How does a nanobody hold a surface that mixes acidic side chains with aromatic rings and arginines? Burying a charge costs energy unless a partner takes the place of water, while rings reward a close, nonpolar fit. This site, on a carboxymuconolactone decarboxylase-like domain-containing protein from Streptomyces, asks for both kinds of chemistry. All structures and binding outcomes here are predictions, with no measurements behind them.

Target: MAQDKQNDGPRQQFGDLAPALAGYSEDVLFGQVWENPDLSPRERSLVTVASLITGGSTEQLAFHLGRARENGVSDKELIETITHLAFYAGWPKAMSALTVARTVLTGS

Starting nanobody: EVQLVESGGGLVQAGESLRLSCAASGSLSKYNSLGWYRQPPGKQREGVAAIASTGITLYAESVKGRFAISKANAKNTVYLQMNSLRPEDTAVYYCKVREGYPEYWGQGTQVTVSS

This is the structural model for those sequences.
């Protein structure tokens, strides 16, 4: 079924374990919050990336760096975002983010 | 795989109305969101209106009160009613749907509003 065959999303990834969280992720987070034009998809990606870097949530950062590129954020802008956040979120979190960004920018 | 076909664009004068249609190749009920985006000449694509799967409609501030998004599930079609059109509304309008993480886009229909 992939979505048929290439579907991918919270329900497919973890809906068997956490169906409510998967439903909220698909229907509310991605289906409603991300669709509100008060912030553009580009702006939302920058905010989301900044939050993940600041919180140290590197497991989700790779996905959102990729989404940021899809939403029009350049690789140069992503590196500048990490550089900027070294001064606000701290050097170790910026370094962790750079490790993830290297993988996304060279492996995608 | 999803196919989306927009129609209803054209050349109109300021103050006039147009209704855009987006025919989907499958049921609308499987999508987490349905929406319209536009790309003005020389600018980046921007969101115009969306229907969330929760039933909530969302609009860009610049179109509130003038545009209305709706859908007809029996026809697998999403609509954008555009009233009181302004030259600033000139753009290619795209239909978009989301199913999980993937997004699917139509090829677009041109709307040109002359003064």
């Amino acid at each position: 079924m992939a979505q048929d065959k290439q579907n991918d999303g919270p329900r497919q990834q973890f809906g068997d374990l956490a169906p409510a969280l998967a439903g909220y992720s698909e229907d509310v987070l991605f289906g409603q919050v991300w669709e509100n034009p008060d912030l553009s998809p580009r702006e939302r990606s920058l905010v989301t990336v900044a939050s993940l870097i600041t919180g140290g949530s590197t497991e989700q950062l790779a996905f959102h760096l990729g989404r940021a590129r899809e939403n029009g954020v350049s690789d140069k802008e992503l590196i500048e975002t990490i550089t900027h956040l070294a001064f606000y979120a701290g050097w170790p979190k910026a370094m962790s983010a750079l490790t993830v960004a290297r993988t996304v920018l060279t492996g995608s | 795989e999803v196919q989306l076909v927009e129609s209803g664009g054209g050349l109109v004068q300021a103050g006039e109305s147009l209704r855009l249609s987006c025919a989907a190749s499958g049921s609308l009920s499987k999508y987490n969101s349905l929406g319209w985006y536009r790309q003005p000449p020389g600018k980046q694509r921007e969101g115009v209106a969306a229907i969330a799967s929760t039933g909530i409609t969302l609009y860009a501030e610049s179109v509130k009160g003038r545009f209305a998004i709706s859908k007809a599930n029996a026809k697998n079609t999403v609509y954008l009613q555009m009233n009181s059109l302004r030259p600033e509304d000139t753009a290619v309008y795209y239909c978009k749907v989301r199913e999980g993480y993937p997004e699917y886009w139509g090829q677009g229909t041109q709307v040109t509003v002359s003064s």

Numbering runs sequentially along each chain, without an antibody scheme. Every mutation is in the nanobody, and each mutant is built on and compared with the running best, initially the starting design.

## Mutant 1: I56T, L58M, R98H

Q: What follows from I56T and L58M in CDR2, with R98H in CDR3?

A: Ile56 touches target Gln32, Leu58 covers target Gln32, Glu35 and Asn36, and Arg98 grips target Phe30 and forms a salt bridge with Glu35. The trio is predicted to weaken binding sharply, and no reliable complex emerges. Histidine, shorter and mostly neutral, probably cannot replace arginine's salt bridge, though any of the mutations could contribute.

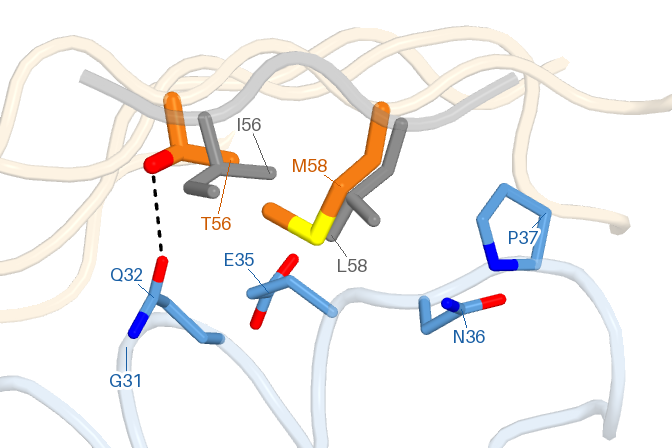
L58M and I56T near target Gln32, Glu35 and Asn36, with old side chains gray, new ones orange and target residues blue. Throughout, dashed lines are the polar contacts of just the one model drawn; the text follows the consensus of the predictions, so the two can differ.

## Mutant 2: A52L, T54R

Q: How does CDR2 take the larger side chains of A52L and T54R?

A: Ala52 rests against target Gln32, and Thr54 hydrogen-bonds to it. The pair is predicted to be harmful. Leu52 extends to target Glu35, but Arg54 finds no lasting partner, and the nanobody's Ser53 loses its hydrogen bond to target Asp27. The added bulk seems a poor trade for those polar contacts.

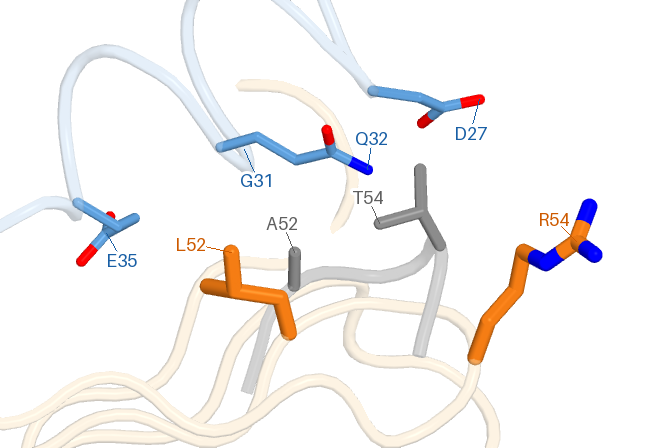
A52L and T54R beside target Asp27, Gln32 and Glu35.

## Mutant 3: S53R, I56V

Q: What about S53R and I56V in the same loop?

A: Ser53 hydrogen-bonds to target Asp27, and Ile56 leans on target Gln32. These mutations are predicted to strengthen binding, and they enter the running best. Arg53 forms a salt bridge with Asp27 while Val56 keeps the Gln32 contact. The new charge pair plausibly outweighs both Arg53's nearness to target Arg11 and the lost bridge from nanobody Glu103 to target Arg67.

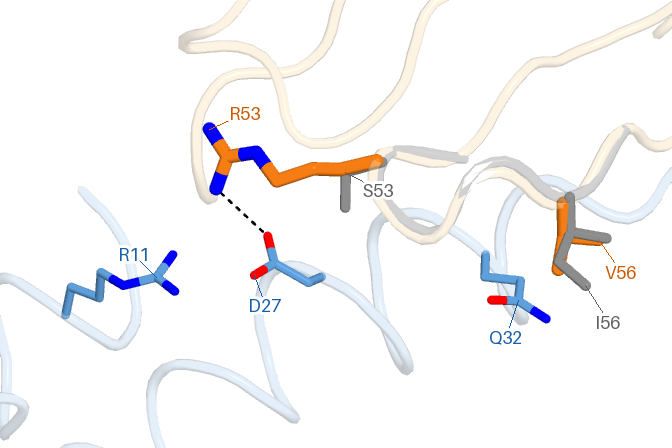
S53R and I56V with target Arg11, Asp27 and Gln32.

## Mutant 4: T54R, G100F

Q: How does T54R fare alongside G100F in CDR3?

A: Thr54 hydrogen-bonds to target Gln32, while Gly100 only grazes target Asp8, Gly9 and Glu26. The combination is predicted to destabilize the complex severely. Arg54 pairs with target Asp27 but sits near Arg11, and Phe100 meets target Gly9, Pro10 and Phe30. Meanwhile, the nanobody's Asn32 loses its hydrogen bond to Asp27, and its Arg98 leaves Phe30. The newcomers may be displacing established contacts.

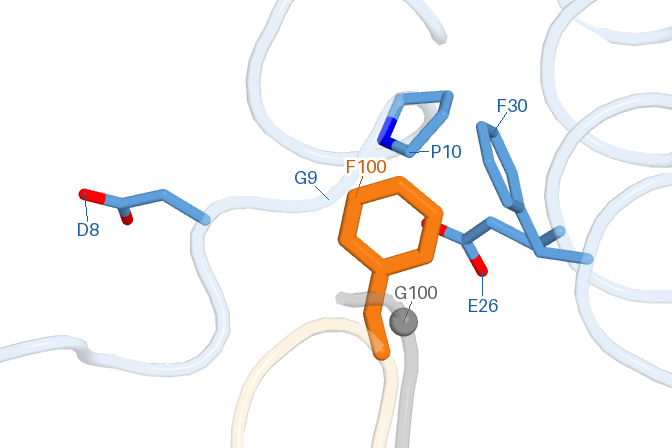
G100F near target Gly9, Pro10, Glu26 and Phe30.

## Mutant 5: S33Y, A50V, L58H

Q: What do S33Y in CDR1 and A50V and L58H in CDR2 do?

A: All three sit by target Glu35: Ser33 also touches target Gly31, Ala50 makes only glancing contact, and Leu58 also covers target Gln32 and Asn36. Binding is predicted to weaken greatly, with no dependable docking arrangement. A tyrosine may simply be too large this close to the target's helix.

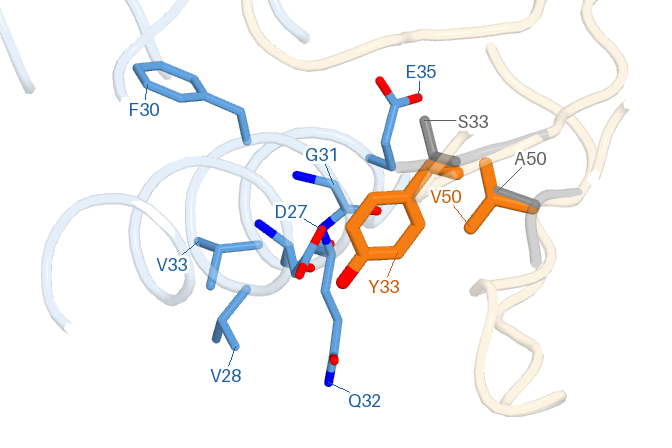
S33Y and A50V overlaid on the earlier design's pose, near target Gly31, Gln32 and Glu35.

## Mutant 6: S33R, L58H, G100D

Q: What happens when S33R and G100D add charges, together with L58H?

A: Ser33 lies against target Gly31 and Glu35, Leu58 spans target Gln32, Glu35 and Asn36, and Gly100 skims target Asp8, Gly9 and Glu26. This set is predicted to be very harmful, leaving the binding geometry unresolved. Arg33 may lack room despite the acid nearby, and Asp100 would face negative charges.

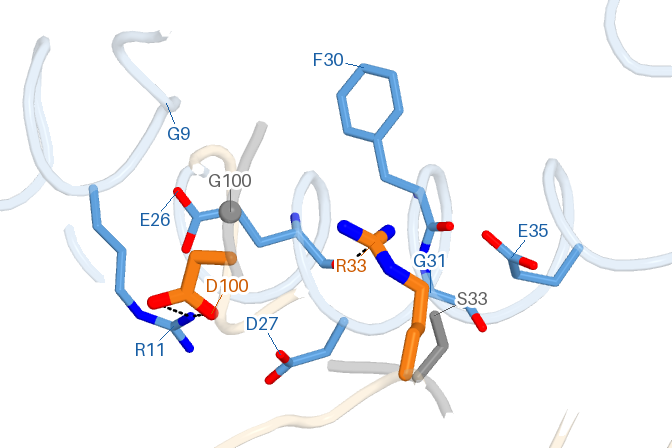
S33R and G100D with target Glu26, Gly31 and Glu35.

## Mutant 7: N32Y, R53S, R98H

Q: What comes of changing all three CDRs with N32Y, R53S and R98H?

A: Asn32 touches target Glu26 and hydrogen-bonds to Asp27, while Arg53 and Arg98 pair with target Asp27 and Glu35, respectively. The mutant is predicted to destabilize the complex drastically, and no convincing fit appears. Removing both arginines likely leaves the target's acids short of partners.

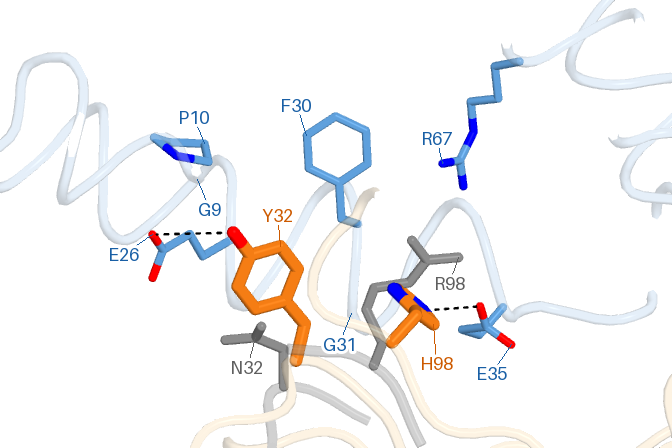
N32Y and R98H near target Glu26, Phe30 and Glu35.

## Mutant 8: Y101W, P102D

Q: How does CDR3 respond to Y101W and P102D?

A: Tyr101 lies along target Asn7 to Pro10, touches Phe30 and Phe63, and hydrogen-bonds to Gln13. Pro102 contacts target Asp8. The pair is predicted to weaken binding. Trp101 occupies much the same patch but lacks the Gln13 hydrogen bond, and Asp102 reaches target Lys5 while sitting close to Asp8. Repulsion between the aspartates may hurt in this arrangement.

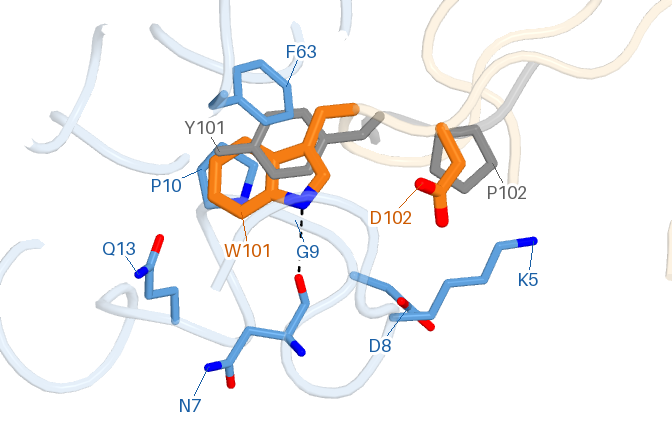
Y101W and P102D beside target Lys5, Asp8, Gln13 and Phe63.

## Mutant 9: S33T, R53F, K96L

Q: What is the effect of S33T with the nonpolar substitutions R53F and K96L?

A: Ser33 touches target Gly31 and Glu35, Arg53 pairs with target Asp27, and Lys96 in CDR3 pairs with Glu35. The predicted harm is large, and the nanobody cannot be placed with any certainty. Neither phenylalanine nor leucine can offset a carboxylate, so lost salt bridges are the likely cause.

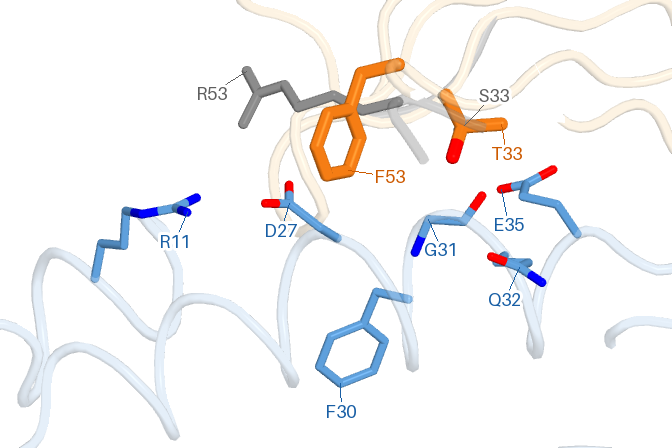
R53F and S33T superimposed on the earlier design's pose, by target Asp27, Gly31 and Glu35.

## Mutant 10: S33A, G100F

Q: What if S33A trims one side chain while G100F adds another?

A: Ser33 meets target Gly31 and Glu35, and Gly100 brushes target Asp8, Gly9 and Glu26. Together the mutations are predicted to weaken binding substantially. Ala33 keeps the same neighbors, and Phe100 spreads across target Asp8, Gly9, Pro10, Phe30 and Phe63. As in mutant 4, nanobody Arg98 leaves Phe30 and Tyr101 leaves Gly9, suggesting that the ring competes with its neighbors in this background.

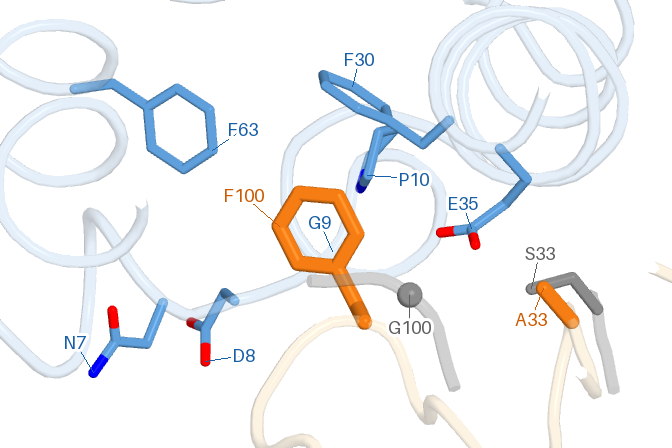
G100F and S33A with target Pro10, Phe30, Glu35 and Phe63.

## Mutant 11: A52S, G100F, P102D

Q: How does G100F behave with A52S and P102D?

A: Ala52 touches target Gln32, Gly100 hardly reaches target Asp8, Gly9 and Glu26, and Pro102 rests on Asp8. The trio is predicted to stabilize the complex and becomes the running best. Phe100 covers target Asp8 to Pro10, Glu26 and Phe30, Ser52 moves to target Gly31, and Asp102 makes little contact. Nanobody Arg53 gains a salt bridge to Glu26, though Thr54 loses its hydrogen bond to Gln32. Removing proline may let CDR3 settle around the ring, but no mutation can be credited alone.

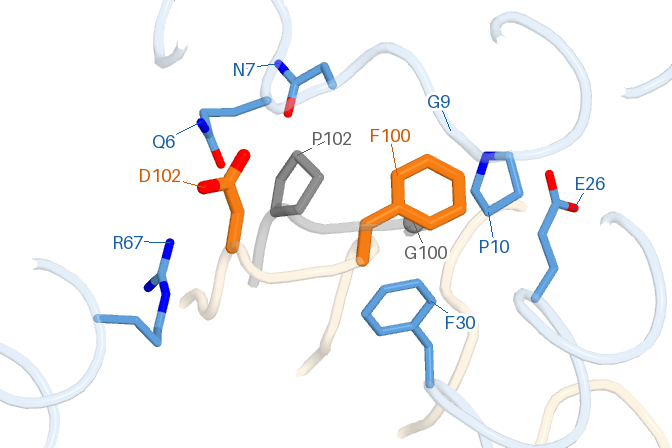
G100F and P102D near target Asn7, Pro10, Glu26 and Phe30.

## Mutant 12: S29A, S33A, Y101W

Q: What do S29A and S33A in CDR1 bring when combined with Y101W?

A: Ser29 has no lasting target contact, and Ser33 touches target Gly31 and Glu35. Tyr101 now sits among target Phe30, Trp34, Phe63, His64 and Arg67. The set is predicted to be helpful, and all three mutations carry forward. Each new residue has the same partners as the old, so contacts alone do not explain the gain. Tryptophan may fill this aromatic patch better than the site it occupied in mutant 8.

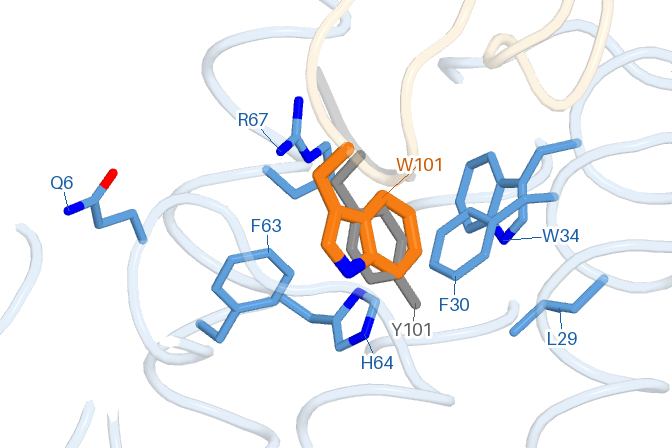
Y101W among target Phe30, Trp34, Phe63, His64 and Arg67.

## Mutant 13: L58E, F100L, W101Y

Q: Where do L58E, F100L and W101Y lead?

A: Leu58 covers target Gln32, Glu35 and Asn36, Phe100 touches target Gly9, Pro10, Glu26 and Phe30, and Trp101 occupies the aromatic patch. A steep loss of binding is predicted, with no trustworthy structure for the complex. Glu58 would put a negative charge beside Glu35, and the smaller CDR3 residues may fit more loosely.

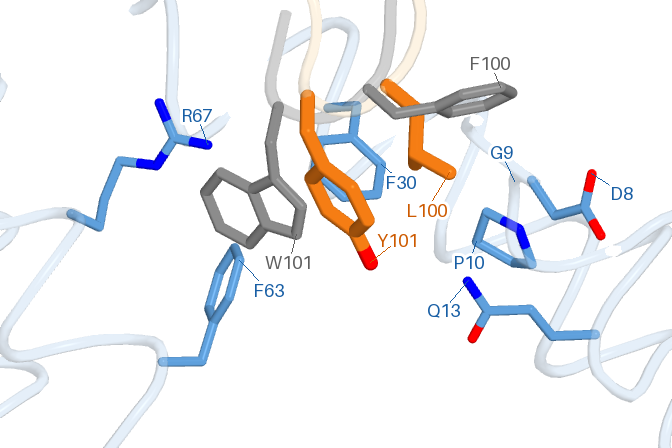
W101Y and F100L laid over the earlier design's pose, near target Pro10, Phe30 and Phe63.

## Mutant 14: S52V, L58W

Q: What about making CDR2 more hydrophobic with S52V and L58W?

A: Ser52 sits against target Gly31, and Leu58 against target Gln32, Glu35 and Asn36. The pair is predicted to destabilize the complex badly, and no clear binding mode remains. Both replacements are bulkier, so crowding against the helix is a reasonable guess.

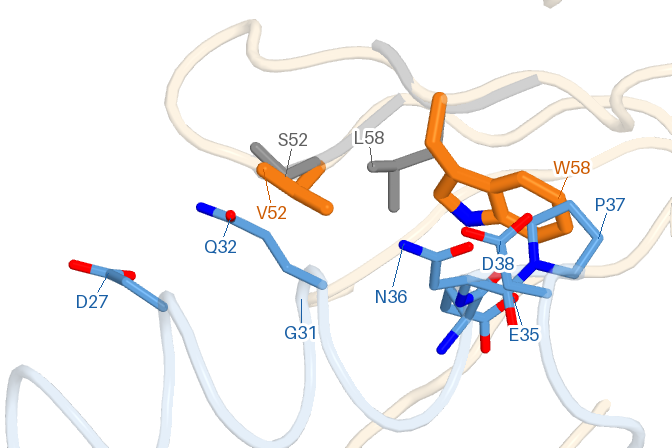
L58W and S52V placed on the earlier design's pose, by target Gly31, Gln32, Glu35 and Asn36.

## Mutant 15: A33S, R53K, W101Y

Q: How do the conservative swaps A33S, R53K and W101Y play out?

A: Ala33 touches target Gly31 and Glu35, Arg53 bridges target Glu26 and Asp27, and Trp101 lies among the target's rings. The swaps are predicted to weaken binding. Ser33 and Tyr101 keep similar contacts, with Tyr101 adding a hydrogen bond to target His64, but Lys53 holds nothing steadily. Arginine's broad, forked tip probably spans the acids in a way lysine cannot.

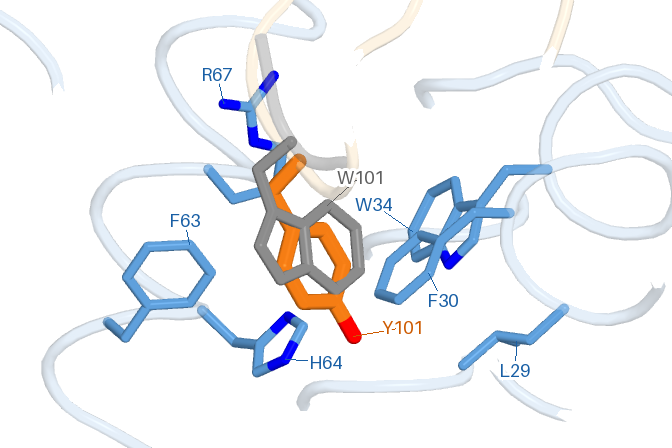
W101Y beside target Phe30, Trp34, Phe63 and His64.

## Mutant 16: N32I, L58H, F100Y

Q: What results from shifting polarity with N32I, L58H and F100Y?

A: Asn32 hydrogen-bonds to the backbone of target Glu26 and touches Phe30. Leu58 covers target Gln32, Glu35 and Asn36, and Phe100 meets target Gly9, Pro10, Glu26 and Phe30. This mutant is predicted to be harmful. Ile32 stays in contact but cannot make that hydrogen bond, His58 leaves Glu35 and hydrogen-bonds to Asn36, and Tyr100 extends to target Asn7 and Asp8. The gains apparently fail to repay the losses.

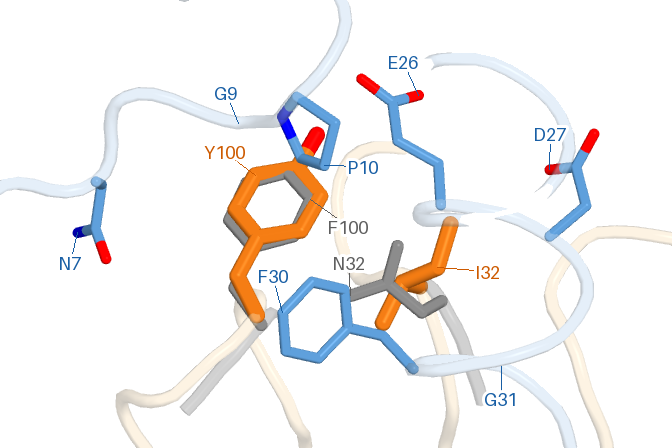
F100Y and N32I with target Asn7, Pro10, Glu26 and Phe30.

## Mutant 17: A50E, Y59F

Q: What do A50E and Y59F do at the margins of CDR2?

A: Ala50 only just reaches target Glu35, and Tyr59 grazes target Pro37. The pair is predicted to weaken binding dramatically, yielding no credible docked structure. Glu50 is the likelier cause, since it brings bulk and negative charge toward Glu35.

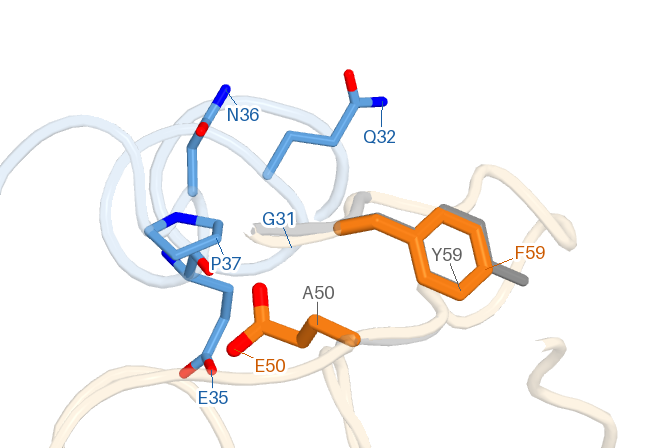
A50E and Y59F overlaid on the earlier design's pose, near target Glu35 and Pro37.

## What this target wants

The overall best is mutant 12, which carries S29A, S33A, A52S, S53R, I56V, G100F, Y101W and P102D. Its interface is modelled with confidence, and it is predicted to bind far better than the starting design.

Final nanobody: EVQLVESGGGLVQAGESLRLSCAASGSLAKYNALGWYRQPPGKQREGVAAISRTGVTLYAESVKGRFAISKANAKNTVYLQMNSLRPEDTAVYYCKVREFWDEYWGQGTQVTVSS

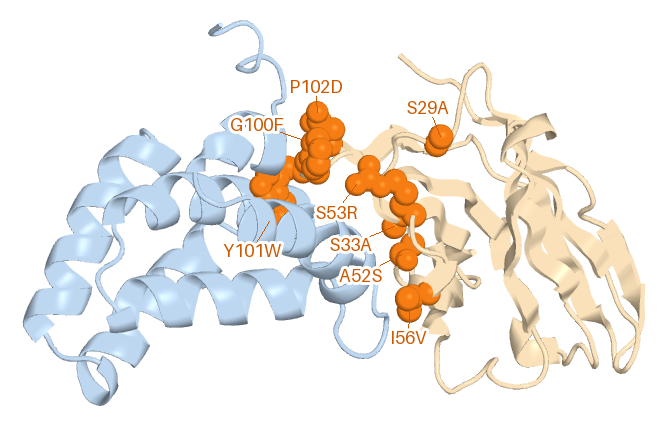
The final complex, with the target pale blue, the nanobody pale orange and side chains that differ from the start as orange spheres.

The predictions favor positive and polar partners for the target's acids. Nanobody Arg53 bridges target Glu26 and Asp27, with Asn32 bonding to the Glu26 backbone, while nanobody Lys96, Arg98 and Tyr37 converge on target Glu35. They also favor rings in CDR3: Phe100 over target Pro10 and Phe30, and Trp101 against target Phe30, Trp34, Phe63 and His64. These rings appear in improved designs only alongside nanobody Ser52 and Asp102, so they are best treated as a package.

Along the target's helix, the predictions favor small side chains at nanobody positions 33, 50 and 52, and modest nonpolar ones at 56 and 58. Because every mutant combines mutations, these preferences remain inferences. The changes to avoid appear to be extra bulk at those small positions, acids facing target Glu35, arginine at nanobody position 54, and loss of the nanobody's salt bridges to the target's acids.